# Side-chain replacements in a minibinder for an SRPBCC family protein

Our target is an SRPBCC family protein from Chloroflexota.

Target sequence: MPVIEIKTEVQLAGVSGKTIADFLLHCTDRDYQNWWPGTHLAWHTKRQSPGDTGNVVFFDEYVGKKRLKFEAVVVRYTPGKEIVWQMKKFVRLPVWLVIRFEDRGEGTVLTHVLKAGFPGVGRLLDRLLSLFFTPQFEKDMDEHARTEFKKLAAILG

Starting binder: DDDDKLKFIIRLLELAIDLLAKNDDDDDDDDDDDYFGEDGYSLAQALLSIAIFLLFDYIDNRSSQ

This is the structural model for those sequences.
């Protein structure tokens, strides 16, 4: 029940959720840059945990004109079904990325949700996060997610 | 205005630090999920995390404006 949610759903042909999840969990700077040159700048595991829950990654990318440069921790991983990262910069930040997969035939439906805020917290905290989560960012993030996963499916499929 | 945004973020950091300092003075053994938090987040910790998020977003995007 986070206060802010940006949800994108995309149908991907010729690729399974497992294939995408494995790529994401093992992605290197070179893989990330080849995936979307000029937009994907860096992504690599800084610390590896057994079973991938607890992995810490560094990432650097553009979403629209906004540069996002943070760490993220895998806080939940269900093989072939779901990966959840929580953003981090010195401390855990109140921003999560959820990617879910539902395989259908030889493809998958990918659900990408950027969540922010604290469940059950007051509207004042929501207002602070609105400095980042503007209507323009919401539009840019939706377009970004659709574009990047269509590109990835073409690479992996 | 960029100067106004940065000043606001700094004041959020100052407030979070002040709240953390006050937490050193009282007992905090109980009900840590009662107030503005999910599983152990105090008000001070929540505010600090938001302020840090906004600060680094500002820093990383100031030069591209």
């Amino acid at each position: 029940m986070p206060v802010i949610e940006i949800k994108t759903e995309v149908q991907l042909a010729g690729v399974s959720g497992k294939t995408i999840a494995d790529f994401l969990l093992h992605c290197t700077d070179r893989d990330y840059q080849n995936w979307w040159p000029g937009t994907h700048l860096a992504w690599h595991t800084k610390r590896q945990s057994p079973g991938d829950t607890g992995n810490v990654v560094f990432f650097d990318e553009y979403v629209g004109k906004k540069r996002l440069k943070f760490e993220a921790v895998v806080v939940r991983y269900t093989p072939g079904k779901e990966i959840v990262w929580q953003m981090k910069k010195f401390v855990r930040l109140p921003v999560w990325l959820v990617i879910r997969f539902e395989d259908r035939g030889e493809g998958t439906v990918l659900t990408h949700v950027l969540k922010a805020g604290f469940p059950g917290v007051g509207r004042l905290l929501d207002r602070l996060l609105s400095l980042f989560f503007t209507p323009q960012f919401e539009k840019d993030m939706d377009e970004h997610a659709r574009t990047e996963f269509k590109k990835l499916a073409a690479i992996l499929g | 205005d960029d100067d106004d945004k940065l000043k606001f973020i700094i004041r959020l950091l100052e407030l979070a630090i002040d709240l953390l300092a006050k937490n050193d003075d009282d007992d905090d053994d109980d009900d840590d999920d009662d107030y503005f938090g999910e599983d152990g987040y105090s008000l001070a910790q929540a505010l600090l995390s938001i302020a840090i998020f906004l600060l680094f977003d500002y820093i990383d995007n100031r030069s591209s404006q």

Every structure and outcome here is a computer's prediction about the interface, and none comes from an experiment.

## Tyr36, Gln38 and Met50

We begin with the binder's loop, putting tyrosine in place of Phe36 and glutamine in place of Glu38, along with methionine in place of Ile50 in its second helix. The old residues touch, respectively, the target's Val121, Pro119, and a hydrophobic patch of Phe118, Leu125, Leu128 and Leu129.

The predicted affinity trails that of the parent, our best design so far. Tyr36 moves to the target's Arg76, Val84 and Val98, Gln38 finds no steady partner, and Met50 misses Leu128. That thinner packing may contribute here.

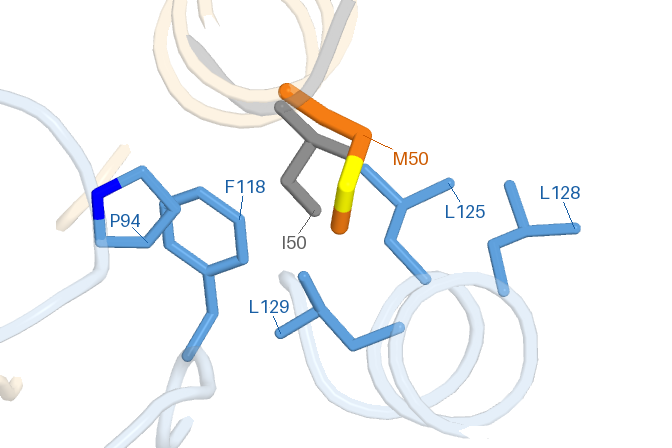
Methionine in place of Ile50 near the target's Phe118, Leu125, Leu128 and Leu129, with the old side chain gray, the new orange and the target's residues blue. Dashes in these pictures mark polar contacts in a single prediction; the description keeps to bonds found in a majority of the models.

## Trp47 and Asn56

Next, the second helix takes tryptophan in place of Leu47, which grazes the target's Leu128, and asparagine in place of Phe56, which rests on its Lys89 and Phe90.

This variant is thought to leave the binder far less able to bind. No reliable pose emerges. Added bulk or the lost aromatic ring could be responsible.

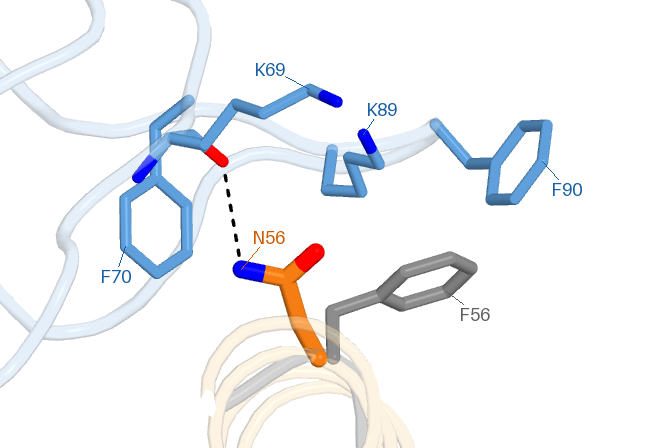
Asparagine in place of Phe56, beside the target's Phe70, Lys89 and Phe90.

## Tyr36, Gln38 and Pro64

We return to tyrosine in place of Phe36 and glutamine in place of Glu38, where the parent touches the target's Val121 and Pro119. Now we add proline in place of Ser64, an unengaged residue ending the second helix.

The modelled interaction roughly keeps the parent's strength, and the parent stays. None of the new residues holds a steady contact, so those original loop contacts seem dispensable.

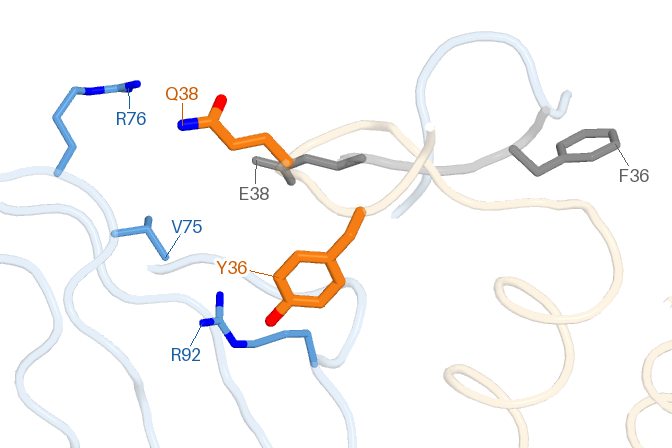
Tyrosine in place of Phe36 and glutamine in place of Glu38 near the target's Val75, Arg76 and Arg92, with the old binder laid onto the new pose.

## Pro39, Ala49 and Val57

Now take proline in place of Asp39, a free loop residue, with alanine in place of Ser49 and valine in place of Asp57 in the second helix. Ser49 brushes the target's Val91 through Pro94 and Phe118. Asp57 forms a salt bridge with the target's Lys66 and touches its Phe132.

The computed affinity exceeds the parent's, so we carry all three forward. Ala49 packs against the target's Leu93, and Val57 against Phe70 and Phe132, surfaces that plausibly prefer nonpolar neighbors. Pro39 has no steady partner, but the loop shifts, bringing the binder's Asp34 and Tyr35 onto the target's Trp96. We cannot divide the credit.

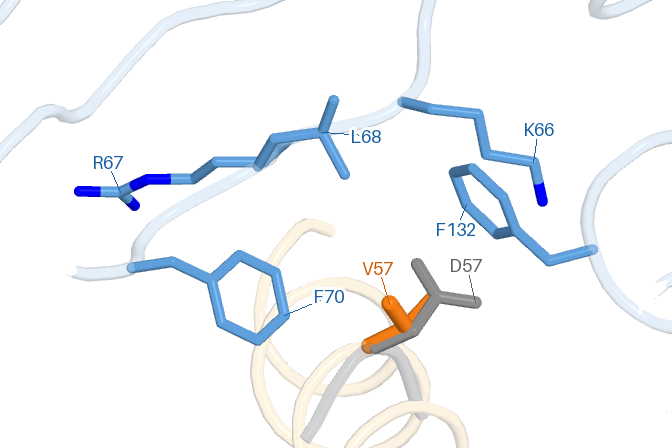
Valine in place of Asp57, near the target's Lys66, Phe70 and Phe132.

## Leu8, Gln38 and Gly49

Here we have leucine in place of Phe8, glutamine in place of Glu38 and glycine in place of Ala49. Phe8, in the first helix, covers the target's Leu128 and Leu131. Glu38 now touches the target's Val75 and pairs with Arg92, while Ala49 meets Leu93.

We expect this variant to be less able to bind than its parent. Leu8 and Gly49 only skim their partners, and Gln38 keeps Val75 without the salt bridge. Smaller side chains probably loosen the packing, and glycine may weaken the helix.

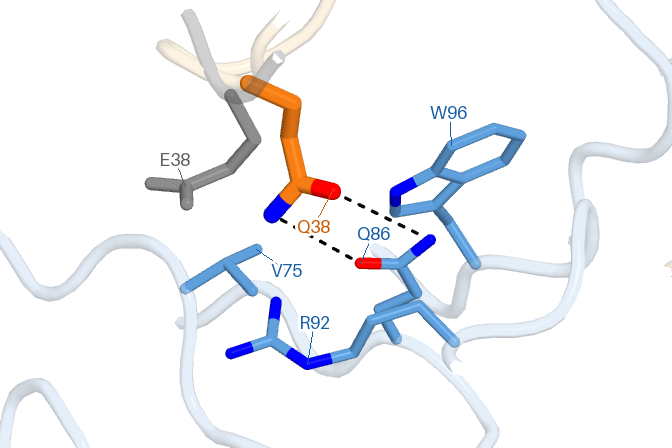
Glutamine in place of Glu38, near the target's Val75 and Arg92.

## His31 and Tyr42

Consider histidine in place of Asp31 and tyrosine in place of Ser42, two binder loop residues without steady target contacts.

The predicted interaction loses much of the parent's strength, and the binder has no dependable placement. The contacts offer no explanation.

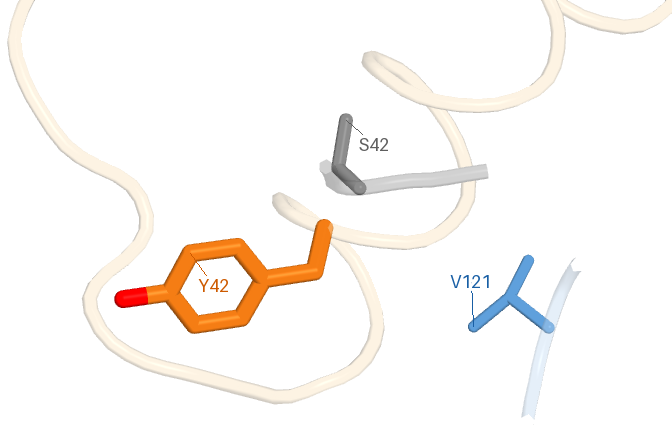
Tyrosine in place of Ser42, with the target's Val121.

## Lys35 and Gln47

This design has lysine in place of Tyr35 and glutamine in place of Leu47. From the loop, Tyr35 lies against the target's Pro2, Trp96 and Gly117 through Pro119, hydrogen bonding to the Phe118 backbone. Leu47 grazes the target's Leu125.

The modelled affinity falls far below the parent's. Gln47 still grazes Leu125, but Lys35 holds nothing steadily, and the binder's neighboring Asp34 and Phe36 lose contacts too. The tyrosine ring likely anchors this stretch in a way a flexible, charged chain cannot.

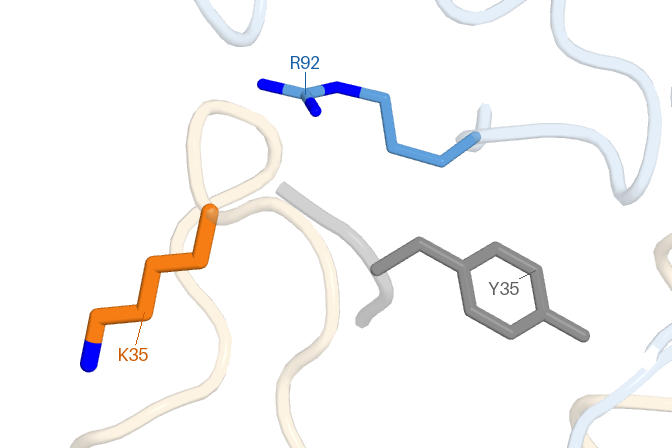
Lysine in place of Tyr35, with the target's Arg92 and the old binder laid onto the new pose.

## Asp38, Ala52 and Val53

Now we shorten side chains: aspartate in place of Glu38, alanine in place of Ile52 and valine in place of Phe53. Glu38 meets the target's Val75 and Arg92, and Ile52 its Lys89 and Leu93. Phe53 reaches from the second helix into a target pocket of Phe70, Met87, Leu93, Val95, Phe132 and Phe133.

The variant is predicted to be much less able to bind, with no trustworthy pose. An underfilled pocket is a reasonable suspect.

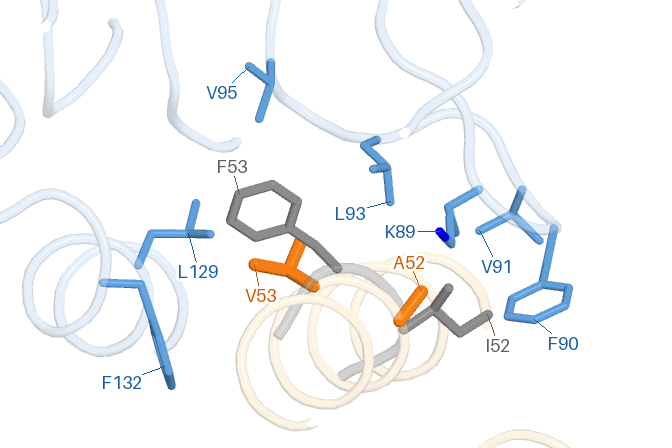
Valine in place of Phe53 and alanine in place of Ile52, near the target's Lys89, Leu93, Val95 and Phe132.

## Tyr5 and Met50

We put tyrosine in place of Lys5, unengaged in the first helix, and methionine in place of Ile50, on the target's Phe118, Leu125, Leu128 and Leu129.

The computed interaction gains strength, making this our new parent. Tyr5 lightly touches the target's Leu131, which the binder's Phe8 releases. Met50 covers the whole patch, including the Leu128 it missed earlier. Methionine's fit seems to depend on its surroundings, and either replacement could supply the gain.

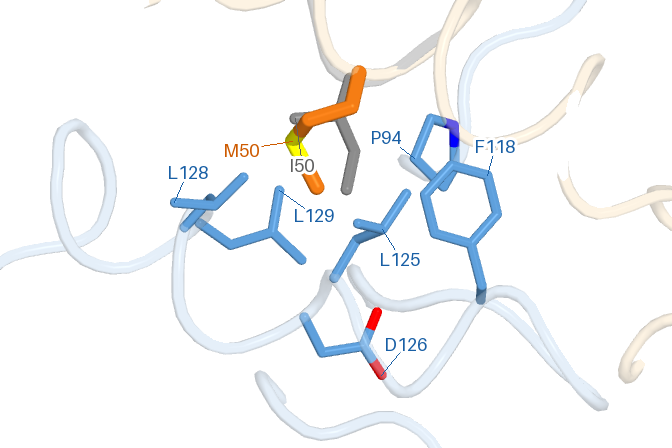
Methionine in place of Ile50, near the target's Phe118, Leu125, Leu128 and Leu129.

## Val41 and Met57

Next come valine in place of Tyr41 and methionine in place of Val57. Tyr41, in the loop, packs on the target's Arg92 and Phe118, and hydrogen bonds to Gln86 and the Arg92 backbone. Val57 meets the target's Phe70 and Phe132.

The expected affinity trails the parent's. Met57 keeps both partners, whereas Val41 retains only Phe118. Valine lacks tyrosine's reach and hydroxyl, which may explain the decline.

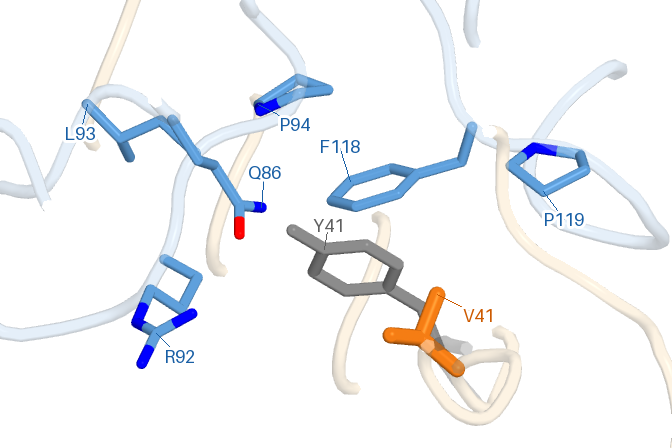
Valine in place of Tyr41, near the target's Gln86, Arg92 and Phe118.

## Tyr46, Tyr52 and Glu56

Along the second helix, we put tyrosine in place of both Ala46 and Ile52, and glutamate in place of Phe56. Ala46 touches the target's Phe118, Ile52 its Lys89 and Leu93, and Phe56 its Phe70, Lys89 and Phe90.

This variant is thought to be far less able to bind, and its placement is unresolved. The tyrosines may crowd the interface, and glutamate presumably suits aromatic neighbors poorly.

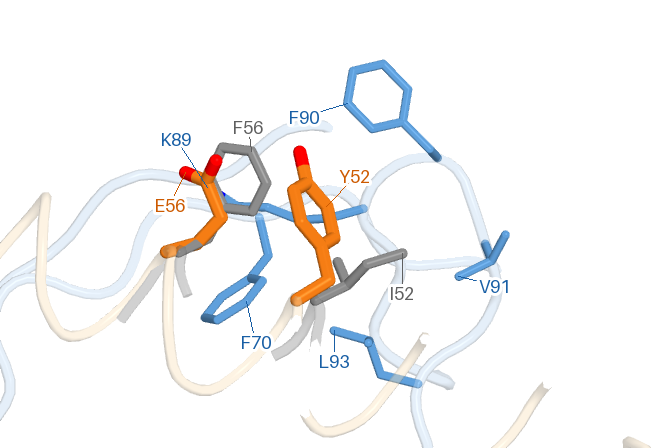
Tyrosine in place of Ile52 and glutamate in place of Phe56, near the target's Phe70, Lys89, Phe90 and Leu93.

## Glu34, Ala38 and Arg60

Now we try glutamate in place of Asp34, alanine in place of Glu38 and arginine in place of Asp60. Asp34 rests on the target's Trp96 and Pro119, Glu38 now only brushes Val75 and Arg92, and Asp60, late in the second helix, touches Lys69.

The predicted interaction weakens sharply, leaving no convincing pose. Arginine might repel the target's Lys69, though the loop changes could also matter.

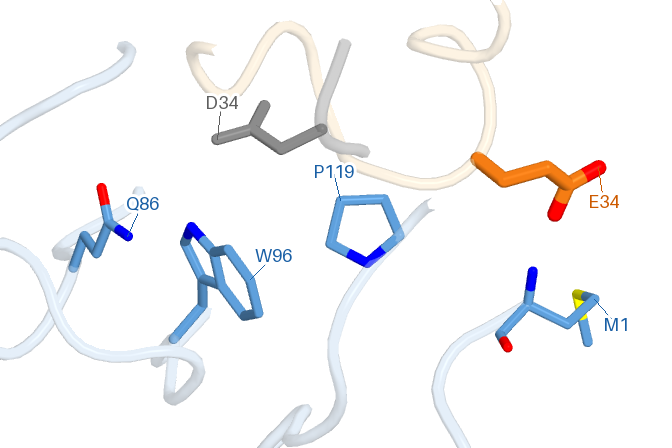
Glutamate in place of Asp34 near the target's Trp96 and Pro119, with the variant laid onto the parent's pose.

## Glu36 and Trp61

Take glutamate in place of Phe36 and tryptophan in place of Asn61. Phe36 now lies across the target's Arg76, Val84, Trp96, Val98 and Lys115, with a backbone hydrogen bond to Arg76. Asn61, in the second helix, touches the target's Lys66 and Arg67 and hydrogen bonds to the latter's backbone.

The computed affinity is far below the parent's, and no pose is credible. Glutamate probably cannot substitute for the ring's packing, while tryptophan may disrupt a small polar contact.

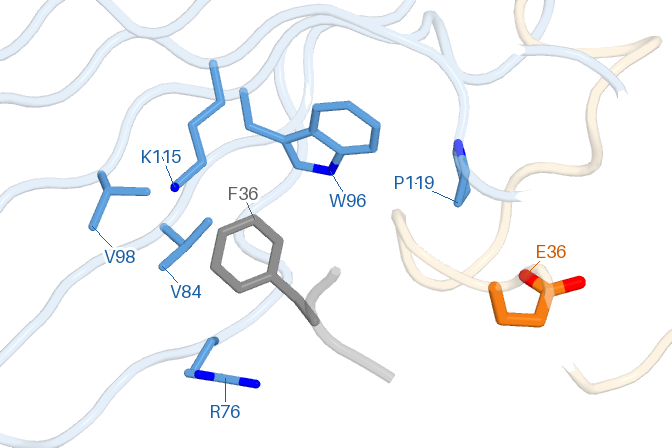
Glutamate in place of Phe36 near the target's Arg76, Val84, Trp96 and Val98, with the variant laid onto the parent's pose.

## Leu49 and Leu53

Here we put leucine in place of both Ala49, which now touches the target's Phe118, and Phe53, which fills the pocket around its Phe70 and Phe132.

We expect this binder to be much less able to bind. It settles into no reliable position. Leucine may be too large at the first site and too small at the second.

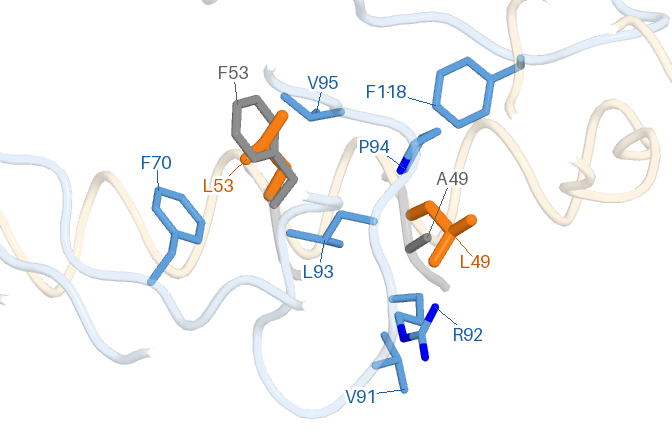
Leucine in place of Phe53 and Ala49, near the target's Phe70, Leu93, Val95 and Phe118.

## Ser33, Gln47 and Leu53

We pair leucine in place of Phe53, the pocket residue, with serine in place of Asp33 and glutamine in place of Leu47. Asp33 skims the target's Pro119 from the loop, and Leu47 packs on its Leu125.

The modelled interaction loses a great deal of strength. Ser33 and Gln47 keep their partners, but Leu53 reaches only the target's Phe70, and the binder's Tyr35 loses its hydrogen bonds. The pocket apparently wants size and shape as well as hydrophobicity.

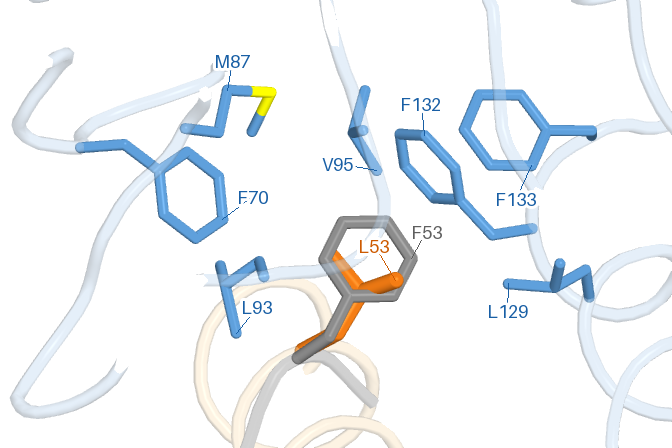
Leucine in place of Phe53, with the target's Phe70, Met87, Leu93, Val95, Leu129, Phe132 and Phe133.

## Trp35 and Tyr36

Now we have tryptophan in place of Tyr35 and tyrosine in place of Phe36. Tyr35 packs on the target's Met1, Pro2, Trp96, Gly117 and Pro119, hydrogen bonding to the backbone of Gly117 and Phe118. Phe36 covers the target's strands around Val84 and Val98.

The predicted affinity trails the parent's. Trp35 preserves the packing without the hydrogen bonds. Tyr36 gains a hydrogen bond to the target's Lys115 and touches Val75, but loses Val98 and the backbone bond to Arg76. The missing backbone bonds plausibly outweigh the additions.

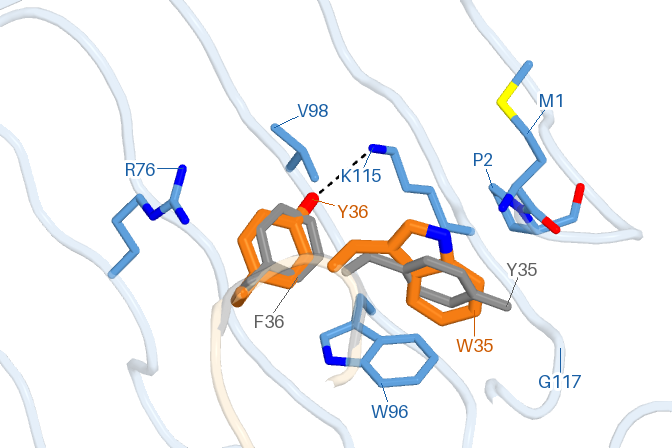
Tryptophan in place of Tyr35 and tyrosine in place of Phe36, near the target's Pro2, Arg76, Trp96, Lys115 and Gly117.

## Glu33 and Gln38

Consider glutamate in place of Asp33, which grazes the target's Pro119, and glutamine in place of Glu38, which grazes its Val75 and Arg92.

This variant is predicted to be better able to bind, and we keep both replacements. Glu33 still only skims Pro119, Gln38 settles onto Val75, and the binder's Ala49 regains the target's Leu93. This parent had no steady salt bridge at Glu38, so removing its charge may cost little. These small shifts do not fully explain the gain.

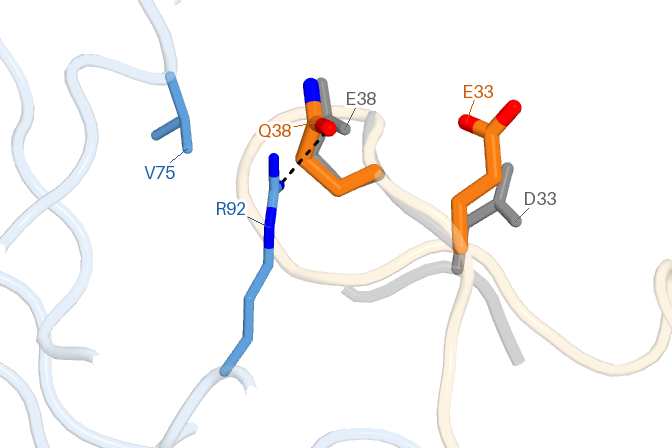
Glutamine in place of Glu38 and glutamate in place of Asp33, with the target's Val75 and Arg92.

## What the predictions favor

That design is our best overall, with a confidently modelled interface and predicted binding far better than the start's. It carries Tyr5, Glu33, Gln38, Pro39, Ala49, Met50 and Val57.

Final binder: DDDDYLKFIIRLLELAIDLLAKNDDDDDDDDDEDYFGQPGYSLAQALLAMAIFLLFVYIDNRSSQ

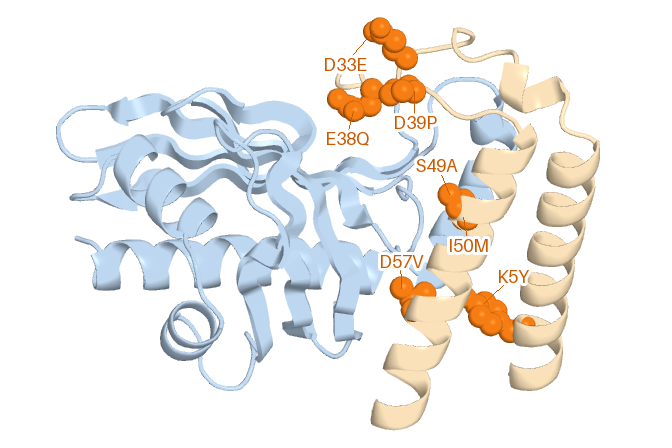
The final complex, with the target pale blue, the binder pale orange and side chains that differ from the start as orange spheres.

Because replacements came in groups, our lessons about single positions are inferences. The predictions favor a hydrophobic face on the binder's second helix: Phe53 filling the pocket, Phe56 against the target's Phe70 and Phe90, and nonpolar residues at 47, 50, 52 and 57. Alanine suits the binder's positions 46 and 49, while its Tyr5 and Phe8 cover the target's Leu131 and Leu128.

In the binder's loop, they favor Phe36 on the target's strands, and tyrosines at 35 and 41 that combine ring packing with hydrogen bonds to the target's backbone. At the helix's far end, polar Asp60 and Asn61 suit the target's Lys69 and Arg67.

They disfavor shrinking the binder's Phe53, crowding its small alanine sites, removing those tyrosine hydroxyls, and trading its contacting aromatic rings for polar or charged side chains.